The starting design was a nanobody set against the serine-protein kinase RsbW from Thermotogota.

Target: MTERLSIEFNAIIDHVRVIRGALRSFLRSKEINATQVFDTELALSEAVVNVIKHTYRFEPTQTVYLTILWEPEERACTFLLEDSGKTVSPEKMLSRDLDDLKDHGLGVYIIKSLMDEVTYSPREDGSGNRLTMKKRFRP

Starting nanobody: EVQLVESGGGLVQPGGSLRLSCAASGGISSDDVFGWFRQAPGKEREFVAAISLKGGPTAYADSVKGRFTISADNSKNTAYLQMNSLKPEDTAVYYCAKDNDDYNEDWGQGTLVTVSS

Residues are numbered sequentially along each chain, not by an antibody scheme. The structures and outcomes here are a model's predictions, plausible but never measured.

The nanobody met a largely helical surface, using its framework as well as its loops. Framework residues Phe37, Arg45, Phe47 and Trp107 covered the target's Leu106, Tyr109, Ile110, Ser113 and Leu114, while Glu44 formed a salt bridge with target Lys112. In CDR2, Ser52, Pro57 and Ala59 surrounded target Phe38. CDR3 reached the target's Ile13, Val49, Lys53 and Leu106, and placed its Asp99 near the similarly charged target Glu46.

## Mutant 1: Tyr103→Leu

Tyr103, in CDR3, lay against the target's Ile13 and Val49, and its backbone hydrogen-bonded to target Lys53. Leucine was predicted to diminish binding. The mutant could not be placed reliably; perhaps a branched side chain fitted poorly where the flat ring had been.

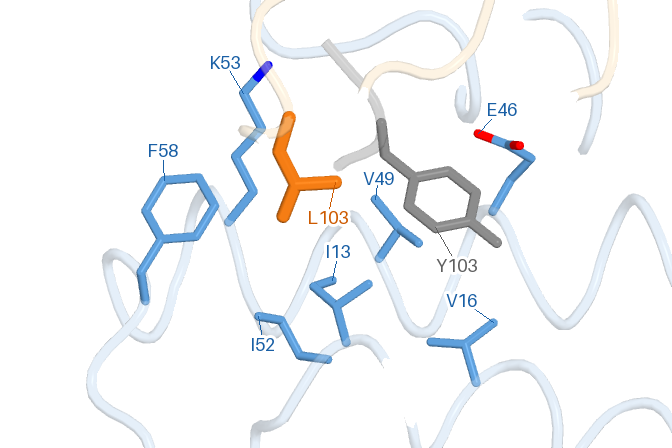
Tyr103→Leu near target Ile13, Val49 and Lys53, with the old side chain gray, the new one orange and target residues blue. Here and below, any dashes link polar atoms that lie close in one sampled model; some don't hold up in repeat predictions, and the text doesn't count them.

## Mutant 2: Asp102→Glu

Asp102, in CDR3, only grazed target Phe58. Lengthening it left predicted binding essentially unchanged. Glutamate kept both the charge and the faint contact, suggesting that the extra reach found nothing useful.

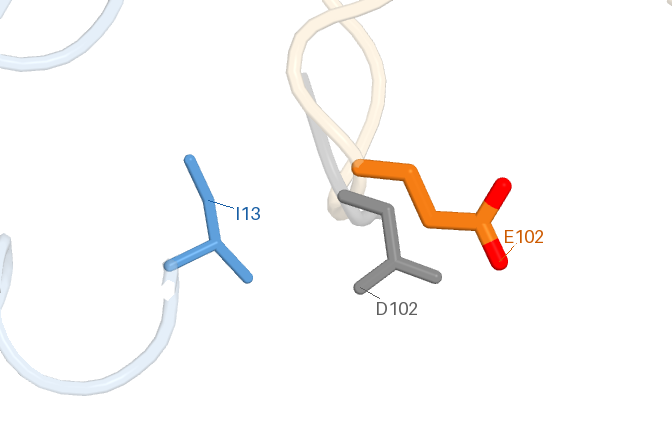
Asp102→Glu, shown with target Ile13.

## Mutant 3: Ala50→Leu

Ala50, in CDR2, had marginal contact with target Leu42. The leucine mutant was a poorer predicted binder. No dependable pose emerged, and the space beside alanine may have been too tight for a larger group.

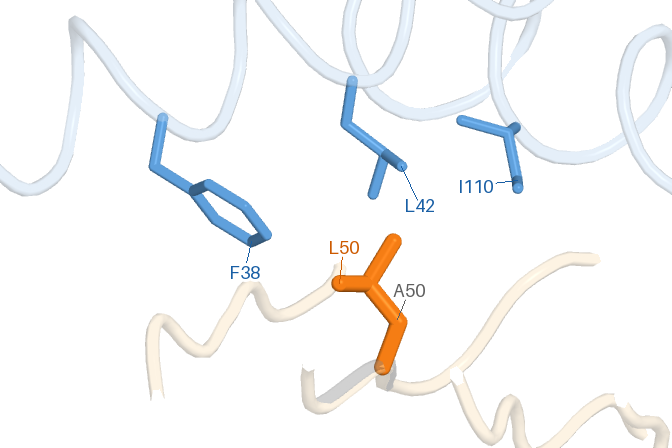
Ala50→Leu laid onto the earlier pose, with target Phe38, Leu42 and Ile110.

## Mutant 4: Asn104→Tyr

Asn104, in CDR3, hydrogen-bonded to target Lys53. Tyrosine was predicted to diminish binding sharply. The model found no convincing arrangement, possibly because the loop could not accommodate a bulky ring in place of a small amide.

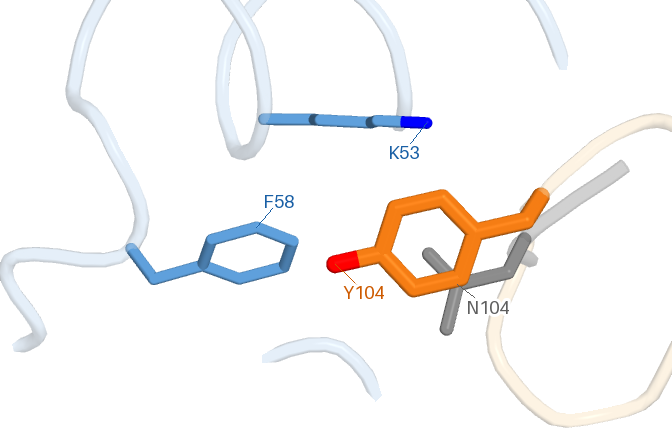
Asn104→Tyr beside target Lys53 and Phe58.

## Mutant 5: Ala50→Ile

This substitution put a side chain branched close to the backbone where the binder's Ala50 brushed target Leu42. It made a much poorer predicted binder. The pose was again uncertain, consistent with crowding that isoleucine would be even less able to avoid than leucine.

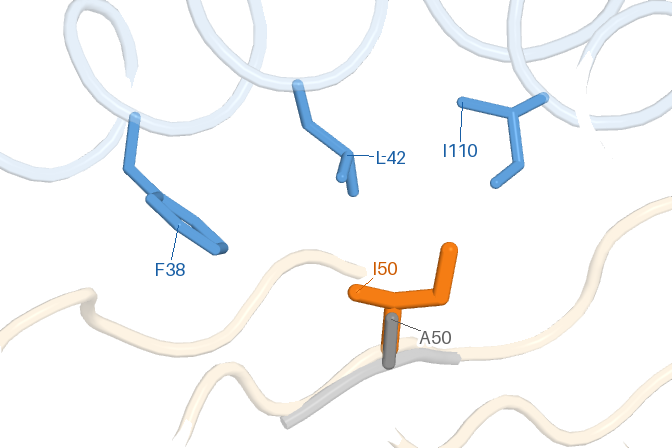
Ala50→Ile laid onto the earlier pose, with target Phe38, Leu42 and Ile110.

## Mutant 6: Tyr103→Gly

Glycine removed the binder ring that rested on the target's Ile13 and Val49. Predicted binding stayed about level. The backbone hydrogen bond to target Lys53 survived, although the ring's contacts vanished and binder Glu105 lost its packing against target Leu106. The ring thus seemed dispensable, so leucine's cost probably came from a poor fit rather than the loss of tyrosine.

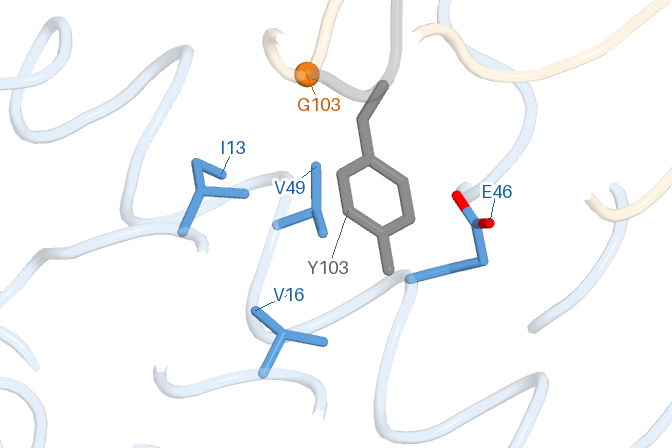
Tyr103→Gly near target Ile13, Val16, Glu46 and Val49.

## Mutant 7: Ala59→Tyr

Ala59, in CDR2, sat against target Phe38. A large drop in binding was predicted with tyrosine. The complex could not be modelled with confidence; alanine probably allowed a close approach that a second ring obstructed.

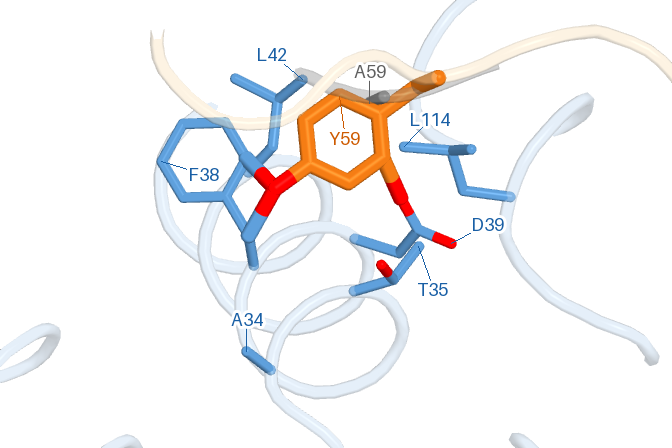
Ala59→Tyr near target Phe38, Asp39 and Leu42.

## Mutant 8: Tyr103→Gly and Asn104→Gly

Together these stripped CDR3 of the ring touching target Ile13 and Val49 and the amide bonded to target Lys53. The mutant was a comparable predicted binder. Gly103 kept the backbone bond to Lys53, Gly104 just skimmed that lysine, and binder Ser52 lost its contact with target Phe38. Since Gly103 alone was also neutral, the asparagine's hydrogen bond appeared to add little.

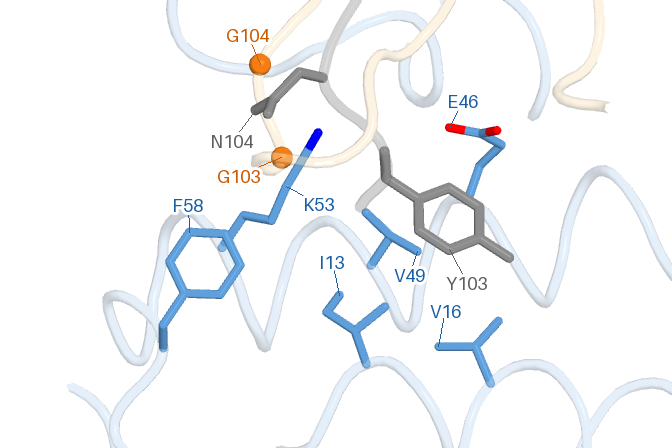
Tyr103→Gly and Asn104→Gly near target Ile13, Val49, Lys53 and Phe58.

## Mutant 9: Ala50→Lys

Lysine brought length and positive charge to the binder's slight contact with target Leu42. It was predicted to diminish binding severely, and gave no trustworthy pose. All three larger residues at position 50 had fared worse than alanine, pointing to limited room, with charge in nonpolar surroundings a possible extra burden.

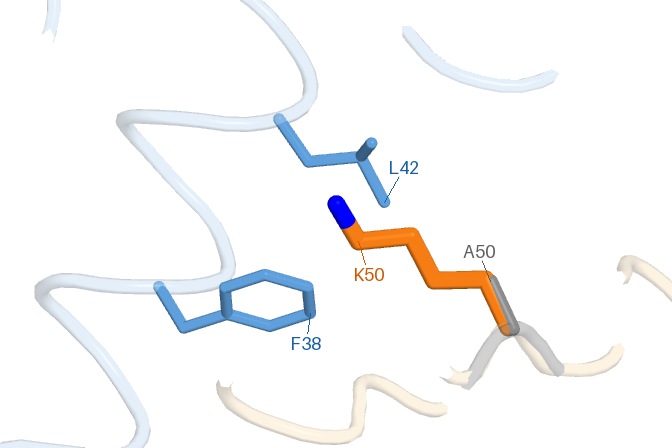
Ala50→Lys laid onto the earlier pose, with target Phe38 and Leu42.

## Mutant 10: Phe34→Met and Asp101→Glu

Neither Phe34 in CDR1 nor Asp101 in CDR3 touched the target consistently. The pair was predicted to boost binding, and this mutant replaced the starting design as the running best. Neither new residue made a lasting contact, but binder Glu105 traded its salt bridge with target Lys53 for a hydrogen bond to the backbone of target Leu106. The effect may have been indirect, through loop shape, and cannot be assigned to either substitution alone.

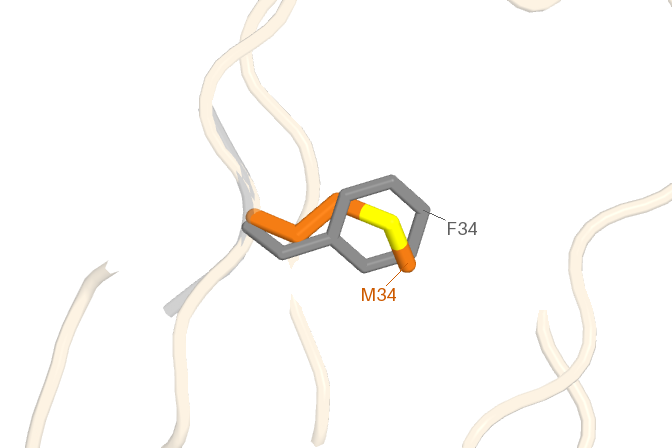
Phe34→Met, with no target residue close enough to be drawn.

## Mutant 11: Glu105→Asn

In the running best, Glu105 of CDR3 lay along the target's Gly105 and Leu106 and hydrogen-bonded to the latter's backbone. Asparagine gave a poorer predicted binder. The nanobody adopted another pose, with Asn105 only brushing target Asp103, Gly105 and Leu106. The shorter, neutral side chain probably could not sustain the same packing and hydrogen bond.

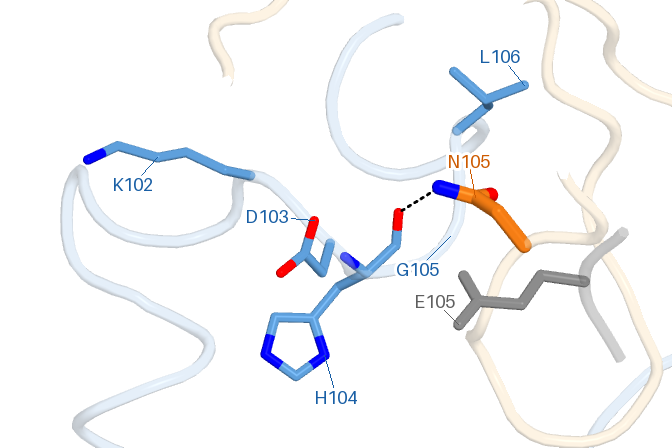
Glu105→Asn near target Asp103, Gly105 and Leu106, with the old binder laid onto the new pose.

## Mutant 12: Val33→Leu

Val33, in CDR1, had no persistent contact with the target. Leucine was predicted to boost binding and was carried into the running best. Leu33 reached target Leu42, and that added hydrophobic contact was the likely benefit. Binder Glu105 meanwhile switched from the backbone of target Leu106 back to its salt bridge with target Lys53.

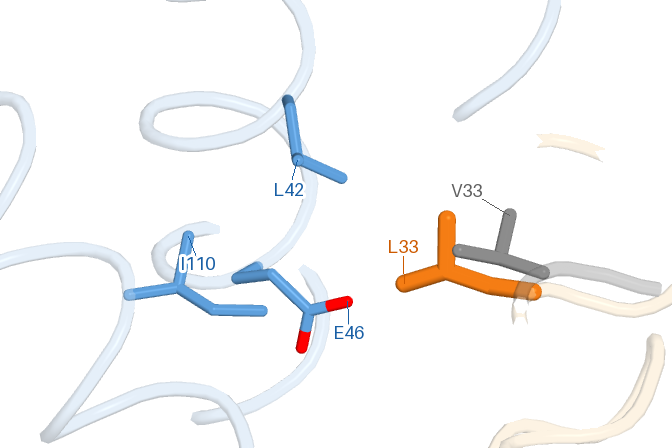
Val33→Leu near target Leu42, Glu46 and Ile110.

## Mutant 13: Asp99→Glu

Asp99, in CDR3, now touched target Leu106 and still lay near the negative charge of target Glu46. The glutamate mutant was a far better predicted binder and became the running best. Glu99 had the same neighbours, including the like charge. Binder Glu105 again exchanged target Lys53 for the Leu106 backbone, and binder Ala97 eased away from Leu106. These contacts do not explain so large a gain, though a longer side chain might position its charge more comfortably.

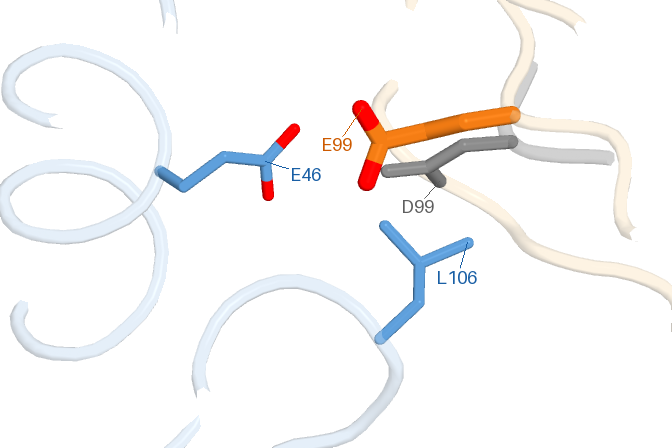
Asp99→Glu between target Glu46 and Leu106.

## Mutant 14: Tyr103→Asp

The binder's Tyr103 by now covered target Ile13, Val16 and Val49, with its backbone still bonded to target Lys53. Aspartate was predicted to diminish binding greatly. The backbone bond remained, but the packing was gone and the pose changed. Given that glycine had been tolerated in the earlier design, placing a charge by this nonpolar patch probably mattered more than losing the ring.

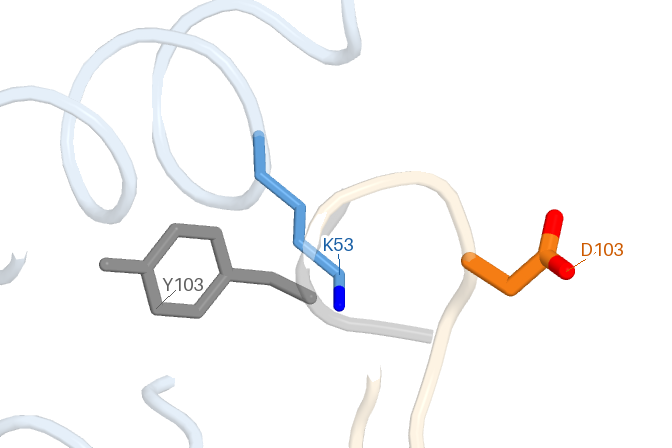
Tyr103→Asp with target Lys53, the old binder laid onto the new pose.

## Mutant 15: Ala97→Ser

Ala97, at the base of CDR3, retained only a light contact with target Leu106. Serine made no appreciable difference to predicted binding and was not kept. The contact stayed light, and the small hydroxyl apparently neither helped nor interfered.

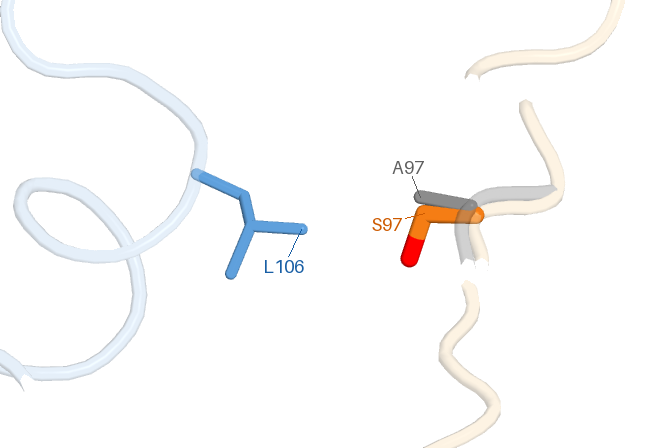
Ala97→Ser beside target Leu106.

## Mutant 16: Thr58→Met

Thr58, in CDR2, skirted the target's Phe38 and Asp39. With methionine, predicted binding was much the same. The longer side chain engaged those residues no more closely, suggesting a peripheral position.

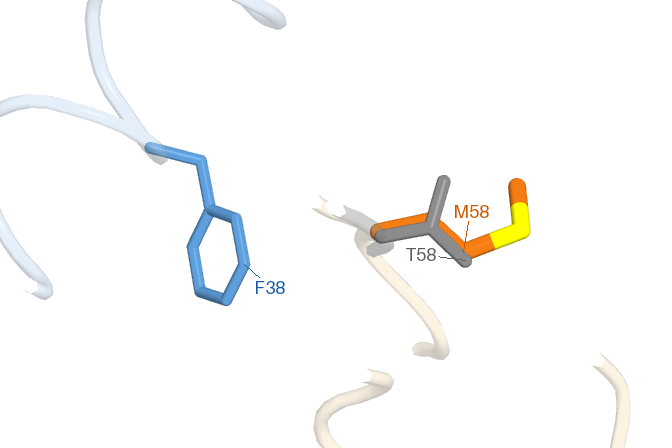
Thr58→Met near target Phe38.

## Mutant 17: Thr58→Ile

Isoleucine kept the branching of binder Thr58 but removed its hydroxyl, at the fringe of target Phe38 and Asp39. This mutant was an equivalent predicted binder, so threonine stayed. Contact remained slight, and extra hydrophobicity seemed to offer nothing here.

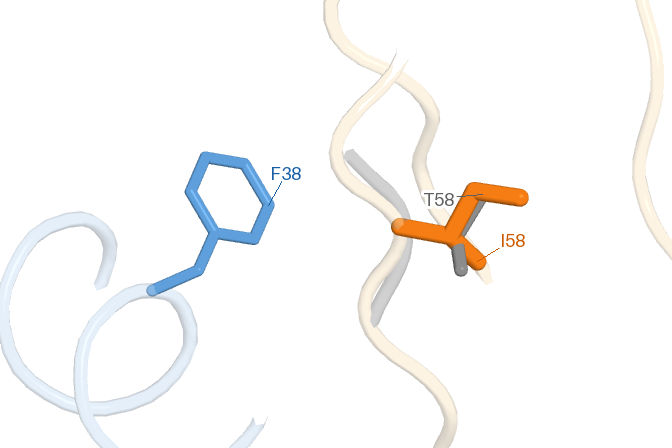
Thr58→Ile near target Phe38.

## What the target wants

The best design overall was mutant 13, which carried Val33→Leu, Phe34→Met, Asp99→Glu and Asp101→Glu. It was a far better predicted binder than the start, with a confidently modelled interface.

Final nanobody: EVQLVESGGGLVQPGGSLRLSCAASGGISSDDLMGWFRQAPGKEREFVAAISLKGGPTAYADSVKGRFTISADNSKNTAYLQMNSLKPEDTAVYYCAKENEDYNEDWGQGTLVTVSS

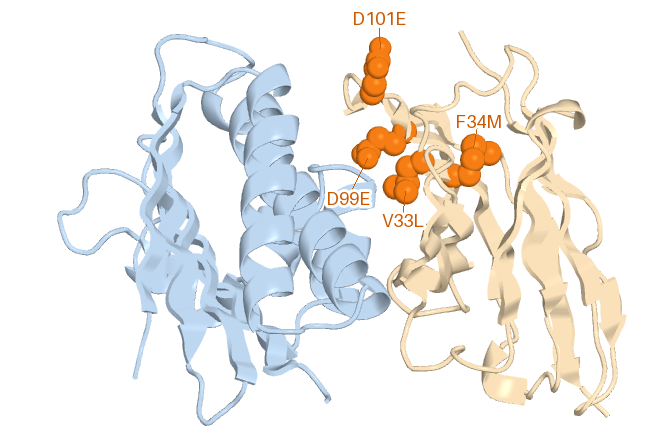
The whole final complex, with the target pale blue, the binder pale orange and the side chains that differ from the start as orange spheres.

The predictions favored a broad hydrophobic interface. Binder Phe37, Phe47 and Trp107, together with Arg45, covered the target stretch from Leu106 to Leu114, and binder Glu44 paired with target Lys112, although none of these positions was varied. Around target Phe38 and Leu42, the model preferred alanine at binder positions 50 and 59, with leucine at 33 supplying the reach to Leu42.

In CDR3, it favored glutamate over aspartate at 99, despite nearby target Glu46, and glutamate over asparagine at 105, beside target Leu106. Met34 and Glu101 were supported only as a pair. Position 103 accepted tyrosine or glycine, both of which kept a backbone bond to target Lys53, while 58, 97 and 102 tolerated the changes tried without gain. The predictions argued against bulk at 50, 59 or 104, against shortening and neutralizing 105, and against leucine or, especially, aspartate at 103.